Q: A proline near the start of a helix marks this site on the target, a thioredoxin-dependent peroxiredoxin from Anaerolineae. The binder is a 66-residue minibinder.

Target sequence: MLVPQAGQAAPDFEVLADNGETVKLSDFKGKRVVLYFYPKADTPGCTIQSCAFRDNYSEFATKNAIILGASPDTVEEQAAFKVKYNLPFILLADHERKIAEAYGVWQTYTSERDGQQIERTGIRRSSFIIDENGIITGVFIGVDPANNSQEMLQNL

Starting binder sequence: MPEFVREMFEEFRRAMRRRSGEDKFEYAVEFLLRLYRVMRENGLSNEEIWRYEYPFEELTERLLNQ

Computed backbone of the complex, before any changes:
């Protein structure tokens, strides 16, 4: 799947969120959306990234923006992650990887494990800025989890 | 894998064996921040950094479950 580009309509989706309710991207028309992807809830990198978004959360509201997080975790896993770190935004349970595939961030690469080359498929840590009309205005692939929230604020 | 990354993974593995409970996770978070910094200082591209982040996260998961 190809990464959608700035100026294109953001692929819509309909999935369960951390609270068990259905969320569609189109529910947020009229708001800017920062959609960020992380490989797996409650891991060091994803924790760094999500806590940085939490710590800067109020600044996103001043820019008419909401935050949606997405990973292949289940509803239960996303709920636990949200509670553990007091995350004030919606976490999407993309366990079928439909959102990740539509946004081109479900990728295959060669990695090393215990000295051996292995093929892996997973989420490339990425973020998208989507405007009030559902149009992508920013595409950020392979982001630094510690800097991602500030990078989003700088581009809103 | 660059030698300095391999050395950092071995340092991490040893340090994690000396830790327990929540201390393991907190150390892993701080270590990952340092790993990113060192990789950037050594000129690794974002693609290279992502390639080593995932094995680190997987190693962390294994060590947390020990």
């Amino acid at each position: 799947m190809l990464v959608p580009q700035a100026g294109q309509a953001a692929p819509d989706f309909e999935v369960l969120a951390d609270n068990g309710e259905t969320v569609k991207l189109s529910d947020f028309k009229g708001k800017r959306v920062v959609l960020y992807f992380y490989p797996k809830a409650d891991t060091p990198g994803c924790t760094i990234q999500s806590c940085a978004f939490r710590d800067n959360y109020s600044e996103f509201a001043t820019k008419n923006a909401i935050i949606l997080g997405a990973s292949p975790d289940t509803v239960e896993e996303q709920a636990a992650f949200k509670v553990k770190y007091n995350l004030p935004f919606i976490l999407l349970a993309d366990h079928e990887r439909k959102i990740a595939e539509a946004y081109g961030v479900w990728q295959t690469y060669t990695s090393e494990r215990d000295g051996q080359q292995i093929e892996r498929t997973g989420i490339r840590r990425s973020s998208f800025i989507i405007d009030e009309n559902g149009i992508i205005t920013g595409v950020f692939i392979g982001v630094d989890p510690a800097n991602n929230s500030q990078e989003m604020l700088q581009n809103l | 894998m660059p030698e300095f990354v391999r050395e950092m993974f071995e340092e991490f593995r040893r340090a994690m064996r000396r830790r327990s409970g929540e201390d393991k996770f907190e150390y892993a978070v701080e270590f990952l921040l340092r790993l990113y910094r060192v990789m950037r200082e050594n000129g690794l591209s974002n693609e290279e950094i992502w390639r080593y982040e995932y094995p680190f996260e997987e190693l962390t998961e294994r060590l947390l479950n020990q």

How do the two meet?

A: The binder's second and third helices lie around that proline, the target's P44, and the third also reaches strands and loops bearing the target's Y109 and several arginines. All structures and binding effects here are computed, with nothing measured. Each variant is compared with the working design, the best one so far.

Q: What does Y54->P do in the binder's third helix?

A: The prediction comes out about level, so the starting sequence remains the working design. Y54 lies against the target's Y109 and R120, while proline reaches only Y109. The binder's W50 picks up the target's I123, which may offset the loss.

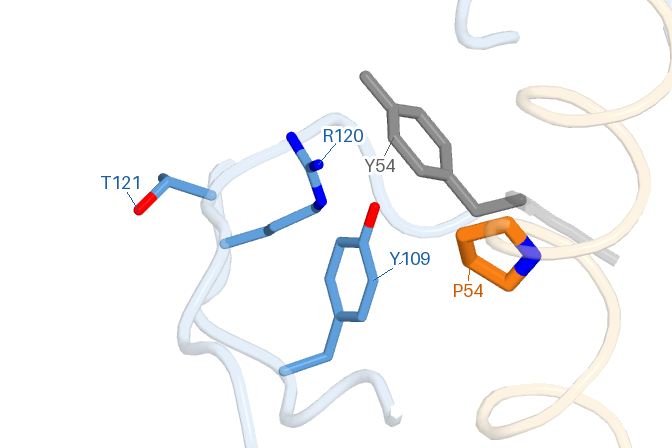
Y54->P beside the target's Y109 and R120, with the old side chain gray, the new one orange and target residues blue. Here and below, any dashes link polar atoms that lie close in one sampled model; the text goes by what most predictions agree on, which may be fewer bonds.

Q: And W50->F, a smaller aromatic ring?

A: It ties in the prediction and is not kept. Phenylalanine rests on the target's Y109 and R124 just as tryptophan does, suggesting that either flat ring can cover this surface.

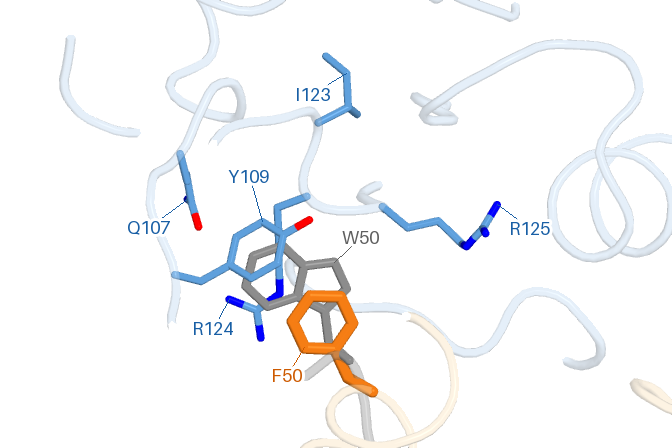
W50->F among the target's Q107, Y109 and R124.

Q: What about E57->S?

A: That variant comes out behind in the prediction. The binder's E57 hydrogen-bonds to the backbone of the target's G45 and forms a salt bridge with its R125. Serine, short and uncharged, holds no lasting contact, which probably explains the drop.

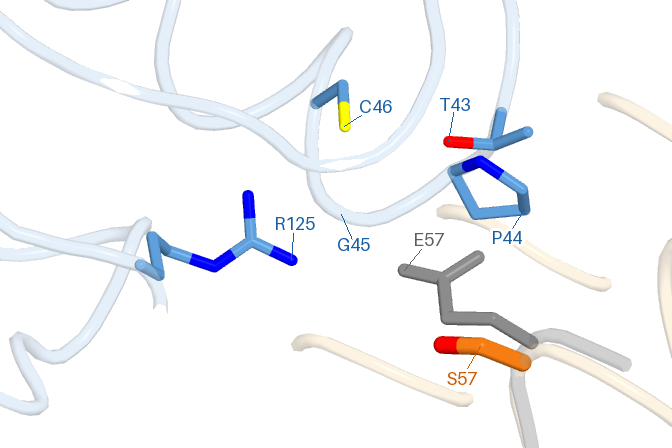
E57->S near the target's G45 and R125.

Q: How does P55->E fare?

A: It comes out far ahead in the prediction and becomes the working design. Both residues only graze the target's S111 and E112, so the changes lie elsewhere. The binder's W50 gains the target's Q107, and its R51 hydrogen-bonds to the backbone of the target's T110. The binder's Y54 trades the target's R120 for P39, while its E57 loses the bridge to R125. Replacing proline restores a backbone NH and may let the helix settle differently, though proline next door at 54 makes little difference.

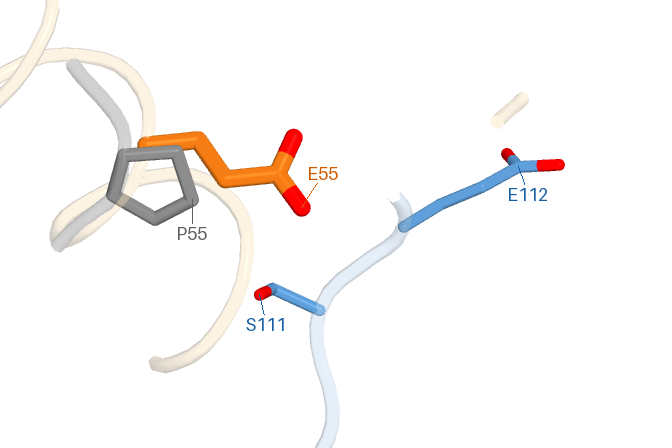
P55->E beside the target's S111 and E112.

Q: What happens with N46->E and W50->R together?

A: The pair falls far behind in the prediction. The binder's N46 hydrogen-bonds to the target's R124 and the backbone of G142, and glutamate keeps neither bond. Arginine at 50 reaches that backbone, but gives up the ring's packing on the target's Q107, T108 and Y109 and brings positive charge beside R124. Either swap could be responsible.

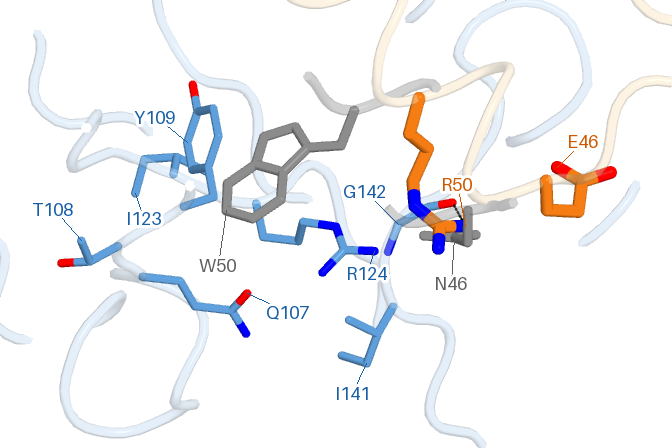
N46->E and W50->R near the target's Y109, R124 and G142.

Q: And W50->R alone?

A: It also lands far behind in the prediction, so this swap suffices for a large loss. Arginine still touches the target's R124, but like charges now meet and the packing on Q107, T108 and Y109 disappears. The binder's R51 also loses its backbone bond. Repulsion and the missing ring are both plausible causes.

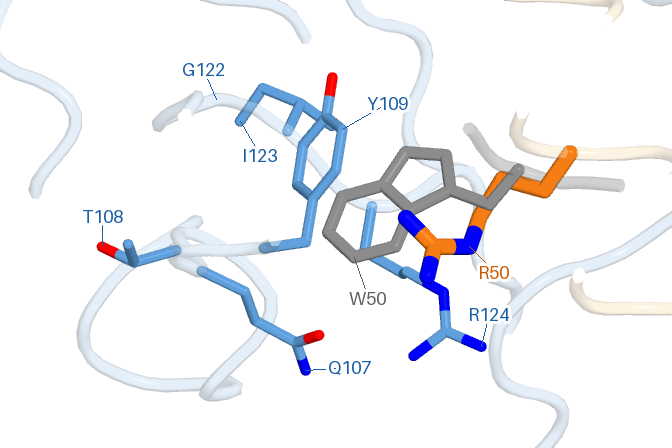
W50->R facing the target's Q107, Y109 and R124.

Q: What of E53->F with Y54->E?

A: This variant comes out far behind in the prediction, with no reliable placement on the target, so its new contacts are unknown. In the working design, E53 pairs with the target's R125, while Y54 touches the target's P39 and Y109 and bonds to the backbone of I123. Phenylalanine cannot make a salt bridge, but the two swaps' effects are not separated here.

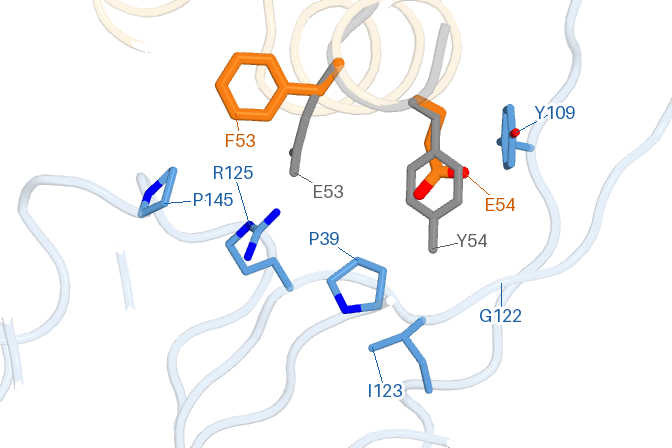
E53->F and Y54->E laid onto the earlier design's pose, near the target's P39, Y109 and R125.

Q: In the second helix, what do F25->K and L33->E do?

A: They put the design behind in the prediction. The binder's F25 spreads across the target's D42, T43, P44 and T47. Lysine exchanges that for a salt bridge to D42, and sits near the target's positive K84. Glutamate at 33 still lies on the target's I48, as leucine does. The lost ring is a likely cause, though neither swap is isolated.

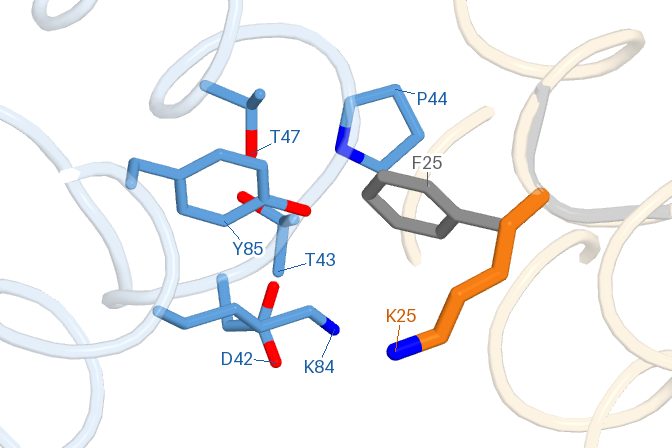
F25->K near the target's D42, P44 and K84.

Q: Suppose Y54->E comes with R62->E?

A: The prediction puts this variant ahead, and both swaps enter the working design. Glutamate at 54 keeps the target's Y109 but loses P39 and I123. The binder's R62 sits near the target's R113, and glutamate removes that pairing of like charges without forming a steady contact. A more negative helix may suit this arginine-rich surface, but the credit belongs to the pair. Since E54 is tolerated here, E53->F looks the likelier cause of the earlier lost pose.

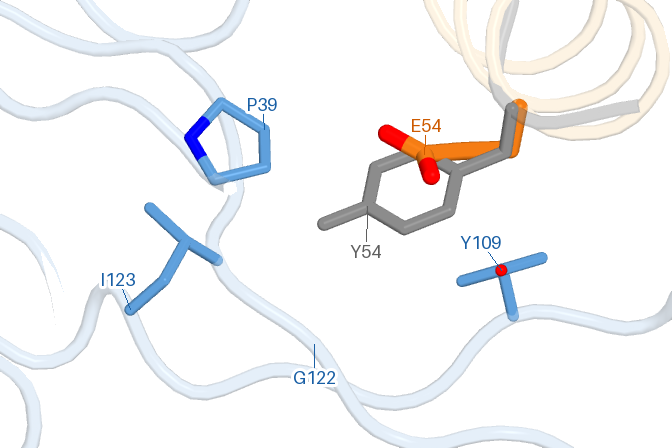
Y54->E beside the target's P39, Y109 and I123.

Q: What does the bulkier A28->I do?

A: It drops far behind in the prediction. Alanine just brushes the target's P44, and isoleucine packs against it. However, the binder's F25, Y36 and T60 lose the target's D42, D144 and P44, respectively, while its E54 gains a hydrogen bond to the target's Y109. The branched side chain may crowd its neighbours out of position.

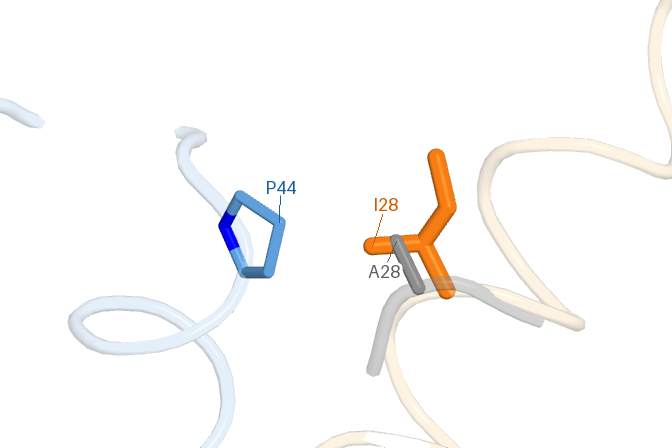
A28->I against the target's P44.

Q: How about R51->E with E55->P?

A: Together they come out far behind in the prediction. The binder's R51 lightly touches the target's T110, and its E55 skims S111 and E112; neither replacement holds a contact. The binder's W50 also loses the target's Q107, and its F25 loses T47. Restoring proline probably undoes the earlier gain, though R51->E may contribute.

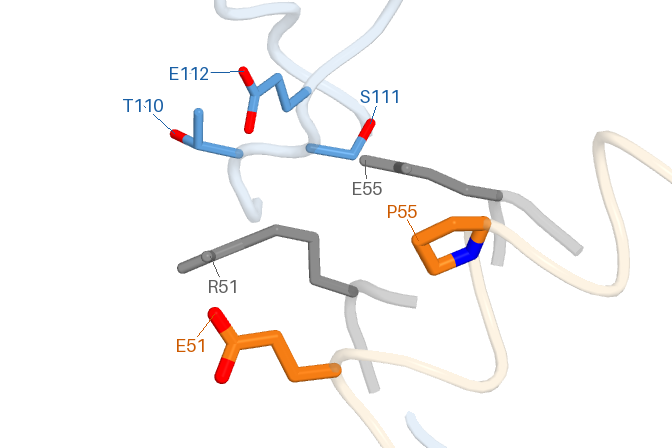
R51->E and E55->P along the target's T110, S111 and E112.

Q: And L33->R?

A: Arginine comes out ahead in the prediction and joins the working design. Like leucine, it rests on the target's I48, which its long carbon stem allows. Meanwhile the binder's R40 loses its salt bridge to the target's D144. These contacts do not explain the gain.

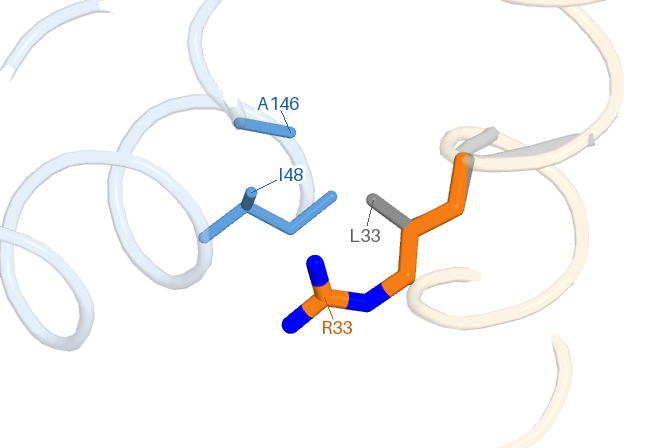
L33->R near the target's I48 and A146.

Q: What follows from A28->E with L32->A?

A: The design slips far behind in the prediction. The binder's L32 covers the target's P44 and I48, which alanine can hardly reach, and glutamate at 28 only skims P44, as alanine does. The binder's F25 leaves the target's T43 and P44 for Y85. Thinner hydrophobic cover is a reasonable explanation, with the blame unassigned between the swaps.

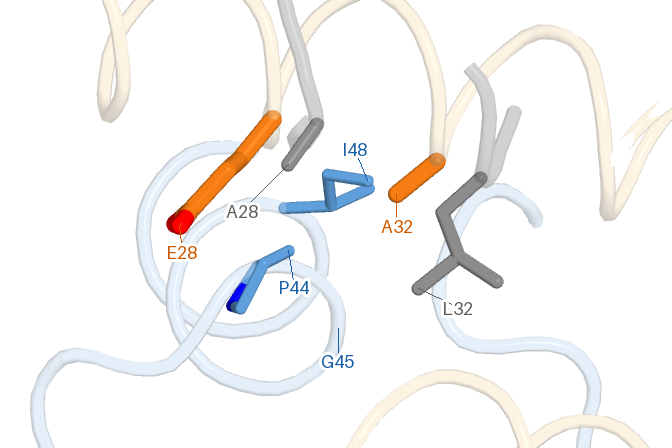
A28->E and L32->A around the target's P44 and I48.

Q: What about W50->R with T60->W?

A: This combination is far behind in the prediction. Arginine abandons the target's Q107 and Y109, touches G142 and meets the like charge of R124. Tryptophan at 60 lies on the target's P44, as threonine does. The binder's E47 and E61 lose their bridges to the target's R124 and K40. Given its earlier result, W50->R could account for much of this.

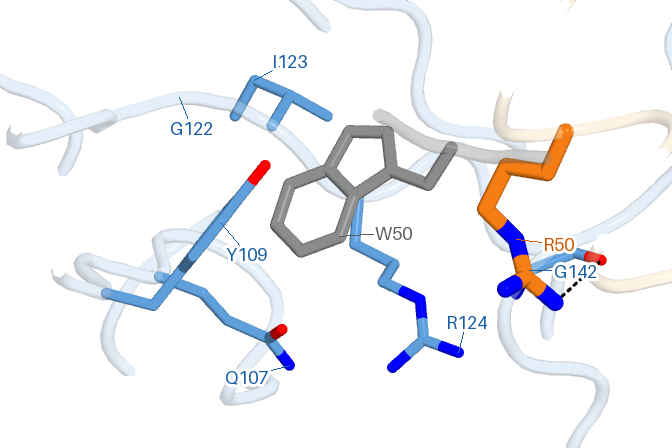
W50->R near the target's Y109, R124 and G142.

Q: How does E58->Q, of similar size but neutral, compare?

A: It comes out behind in the prediction. The binder's E58 bridges the target's R113 and R120, whereas glutamine keeps only a hydrogen bond to R120. The negative charge seems to matter, and the returning bridge from the binder's R40 to the target's D144 does not compensate.

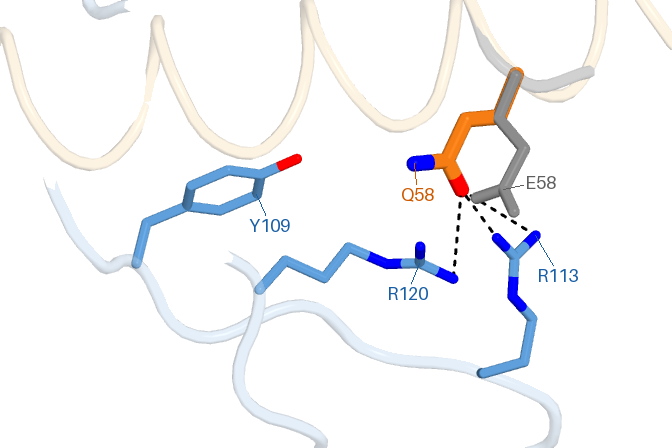
E58->Q near the target's R113 and R120.

Q: And F25->K combined with W50->R?

A: The prediction places it far behind, and the binder shifts on the target. Lysine again swaps broad packing for a bridge to the target's D42, near K84, while arginine loses the ring's packing and sits by the target's R124. Removing an aromatic anchor from each helix plausibly lets the pose drift.

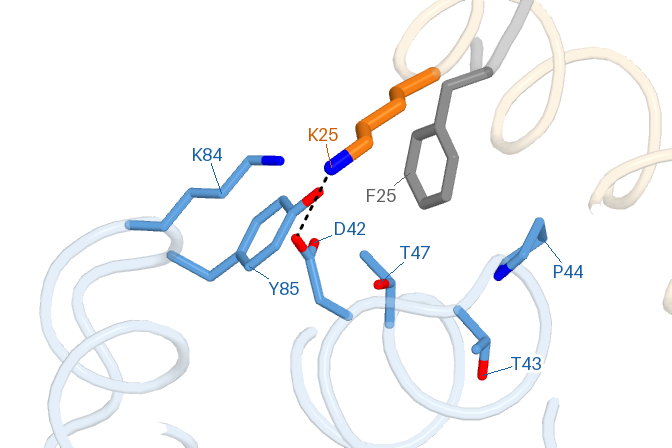
F25->K beside the target's D42, P44 and K84.

Q: What does T60->W do by itself?

A: It trails in the prediction. Both side chains touch the target's P44. With tryptophan, the binder's A28 and F56 move onto that proline and its E57 stops packing there. As with A28->I, extra bulk seems to disturb the fit around this residue.

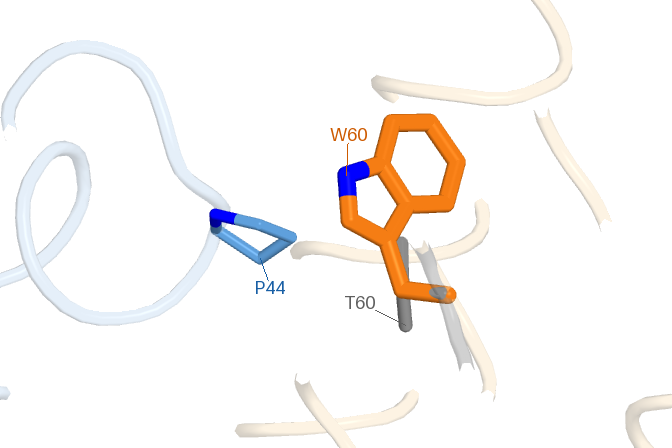
T60->W against the target's P44.

Q: What about F25->K with E58->Q?

A: That pair comes out behind in the prediction. Lysine bridges to the target's D42 near K84, without the ring's packing. Glutamine hydrogen-bonds to the target's Y109 and R120 and lies against R120, but the salt bridges are gone. E58->Q already loses ground alone, so the lysine's share is uncertain.

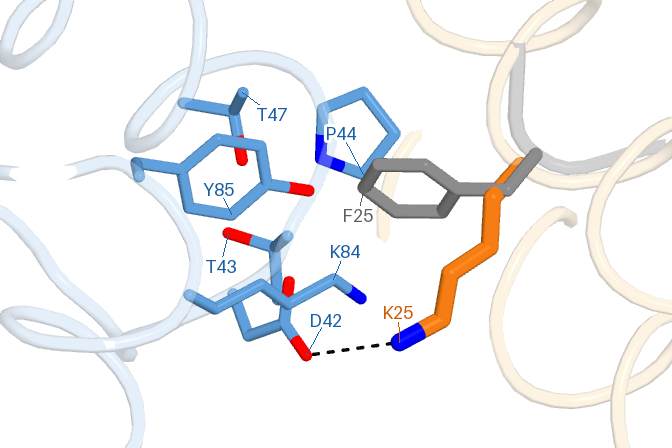
F25->K near the target's D42, T47 and K84.

Q: And W50->R alone, on the present working design?

A: Once more it is far behind in the prediction. Arginine keeps contact with the target's Y109 and R124 this time, losing Q107, and salt bridges form from the binder's E22 and R40 to the target's K84 and D144. Touching Y109 is apparently not enough when positive charge replaces the ring beside R124.

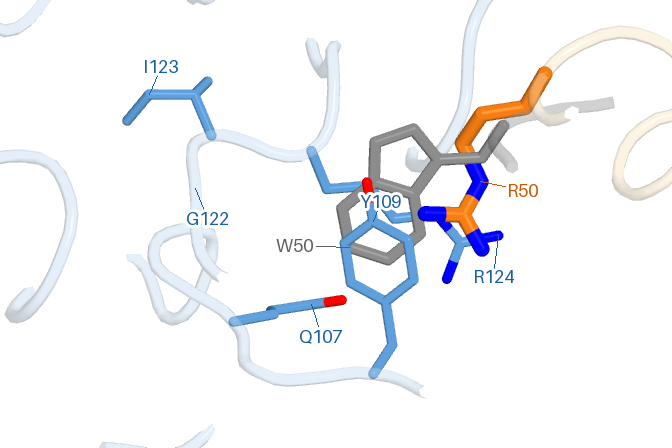
W50->R among the target's Q107, Y109 and R124.

Q: Which design stands best overall?

A: The one carrying P55->E, Y54->E, R62->E and L33->R. It comes out far ahead of the start in the prediction, with a confidently modelled interface.

Final binder sequence: MPEFVREMFEEFRRAMRRRSGEDKFEYAVEFLRRLYRVMRENGLSNEEIWRYEEEFEELTEELLNQ

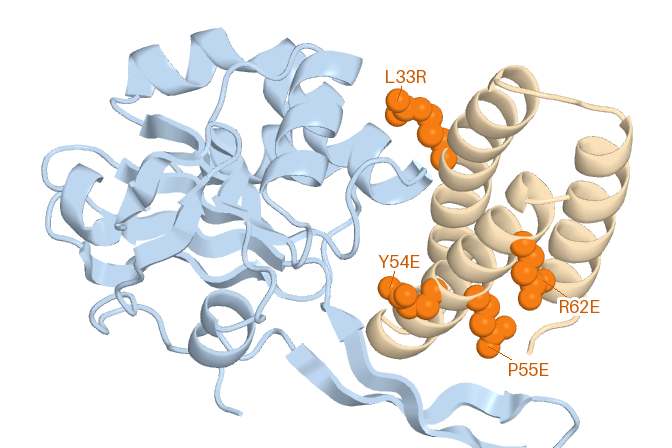
The final complex, with the target pale blue, the binder pale orange and side chains that differ from the start as orange spheres.

Q: What does this target want from a binder?

A: The predictions favor close hydrophobic cover around the target's P44 and I48, supplied by the binder's F25, V29 and L32, although the evidence for 25 and 32 comes only from paired swaps. They favor small residues at binder positions 28 and 60, and arginine over leucine at 33. At binder position 50 they favor an aromatic ring against the target's Y109 and R124, with phenylalanine matching tryptophan in the starting design.

They also favor an acidic third helix. The binder's E47, E53, E58 and E61 pair with the target's R124, R125, R113 and R120, and K40, while its E57 bonds to the backbone of the target's G45. Single swaps support E57 and E58 most directly, and glutamates at 54 and 62 help as a pair. The binder's N46 and R51 add hydrogen bonds to the target's backbone.

The predictions argue against arginine at binder position 50, proline at 55, shortening E57, neutralizing E58 and adding bulk beside the target's P44.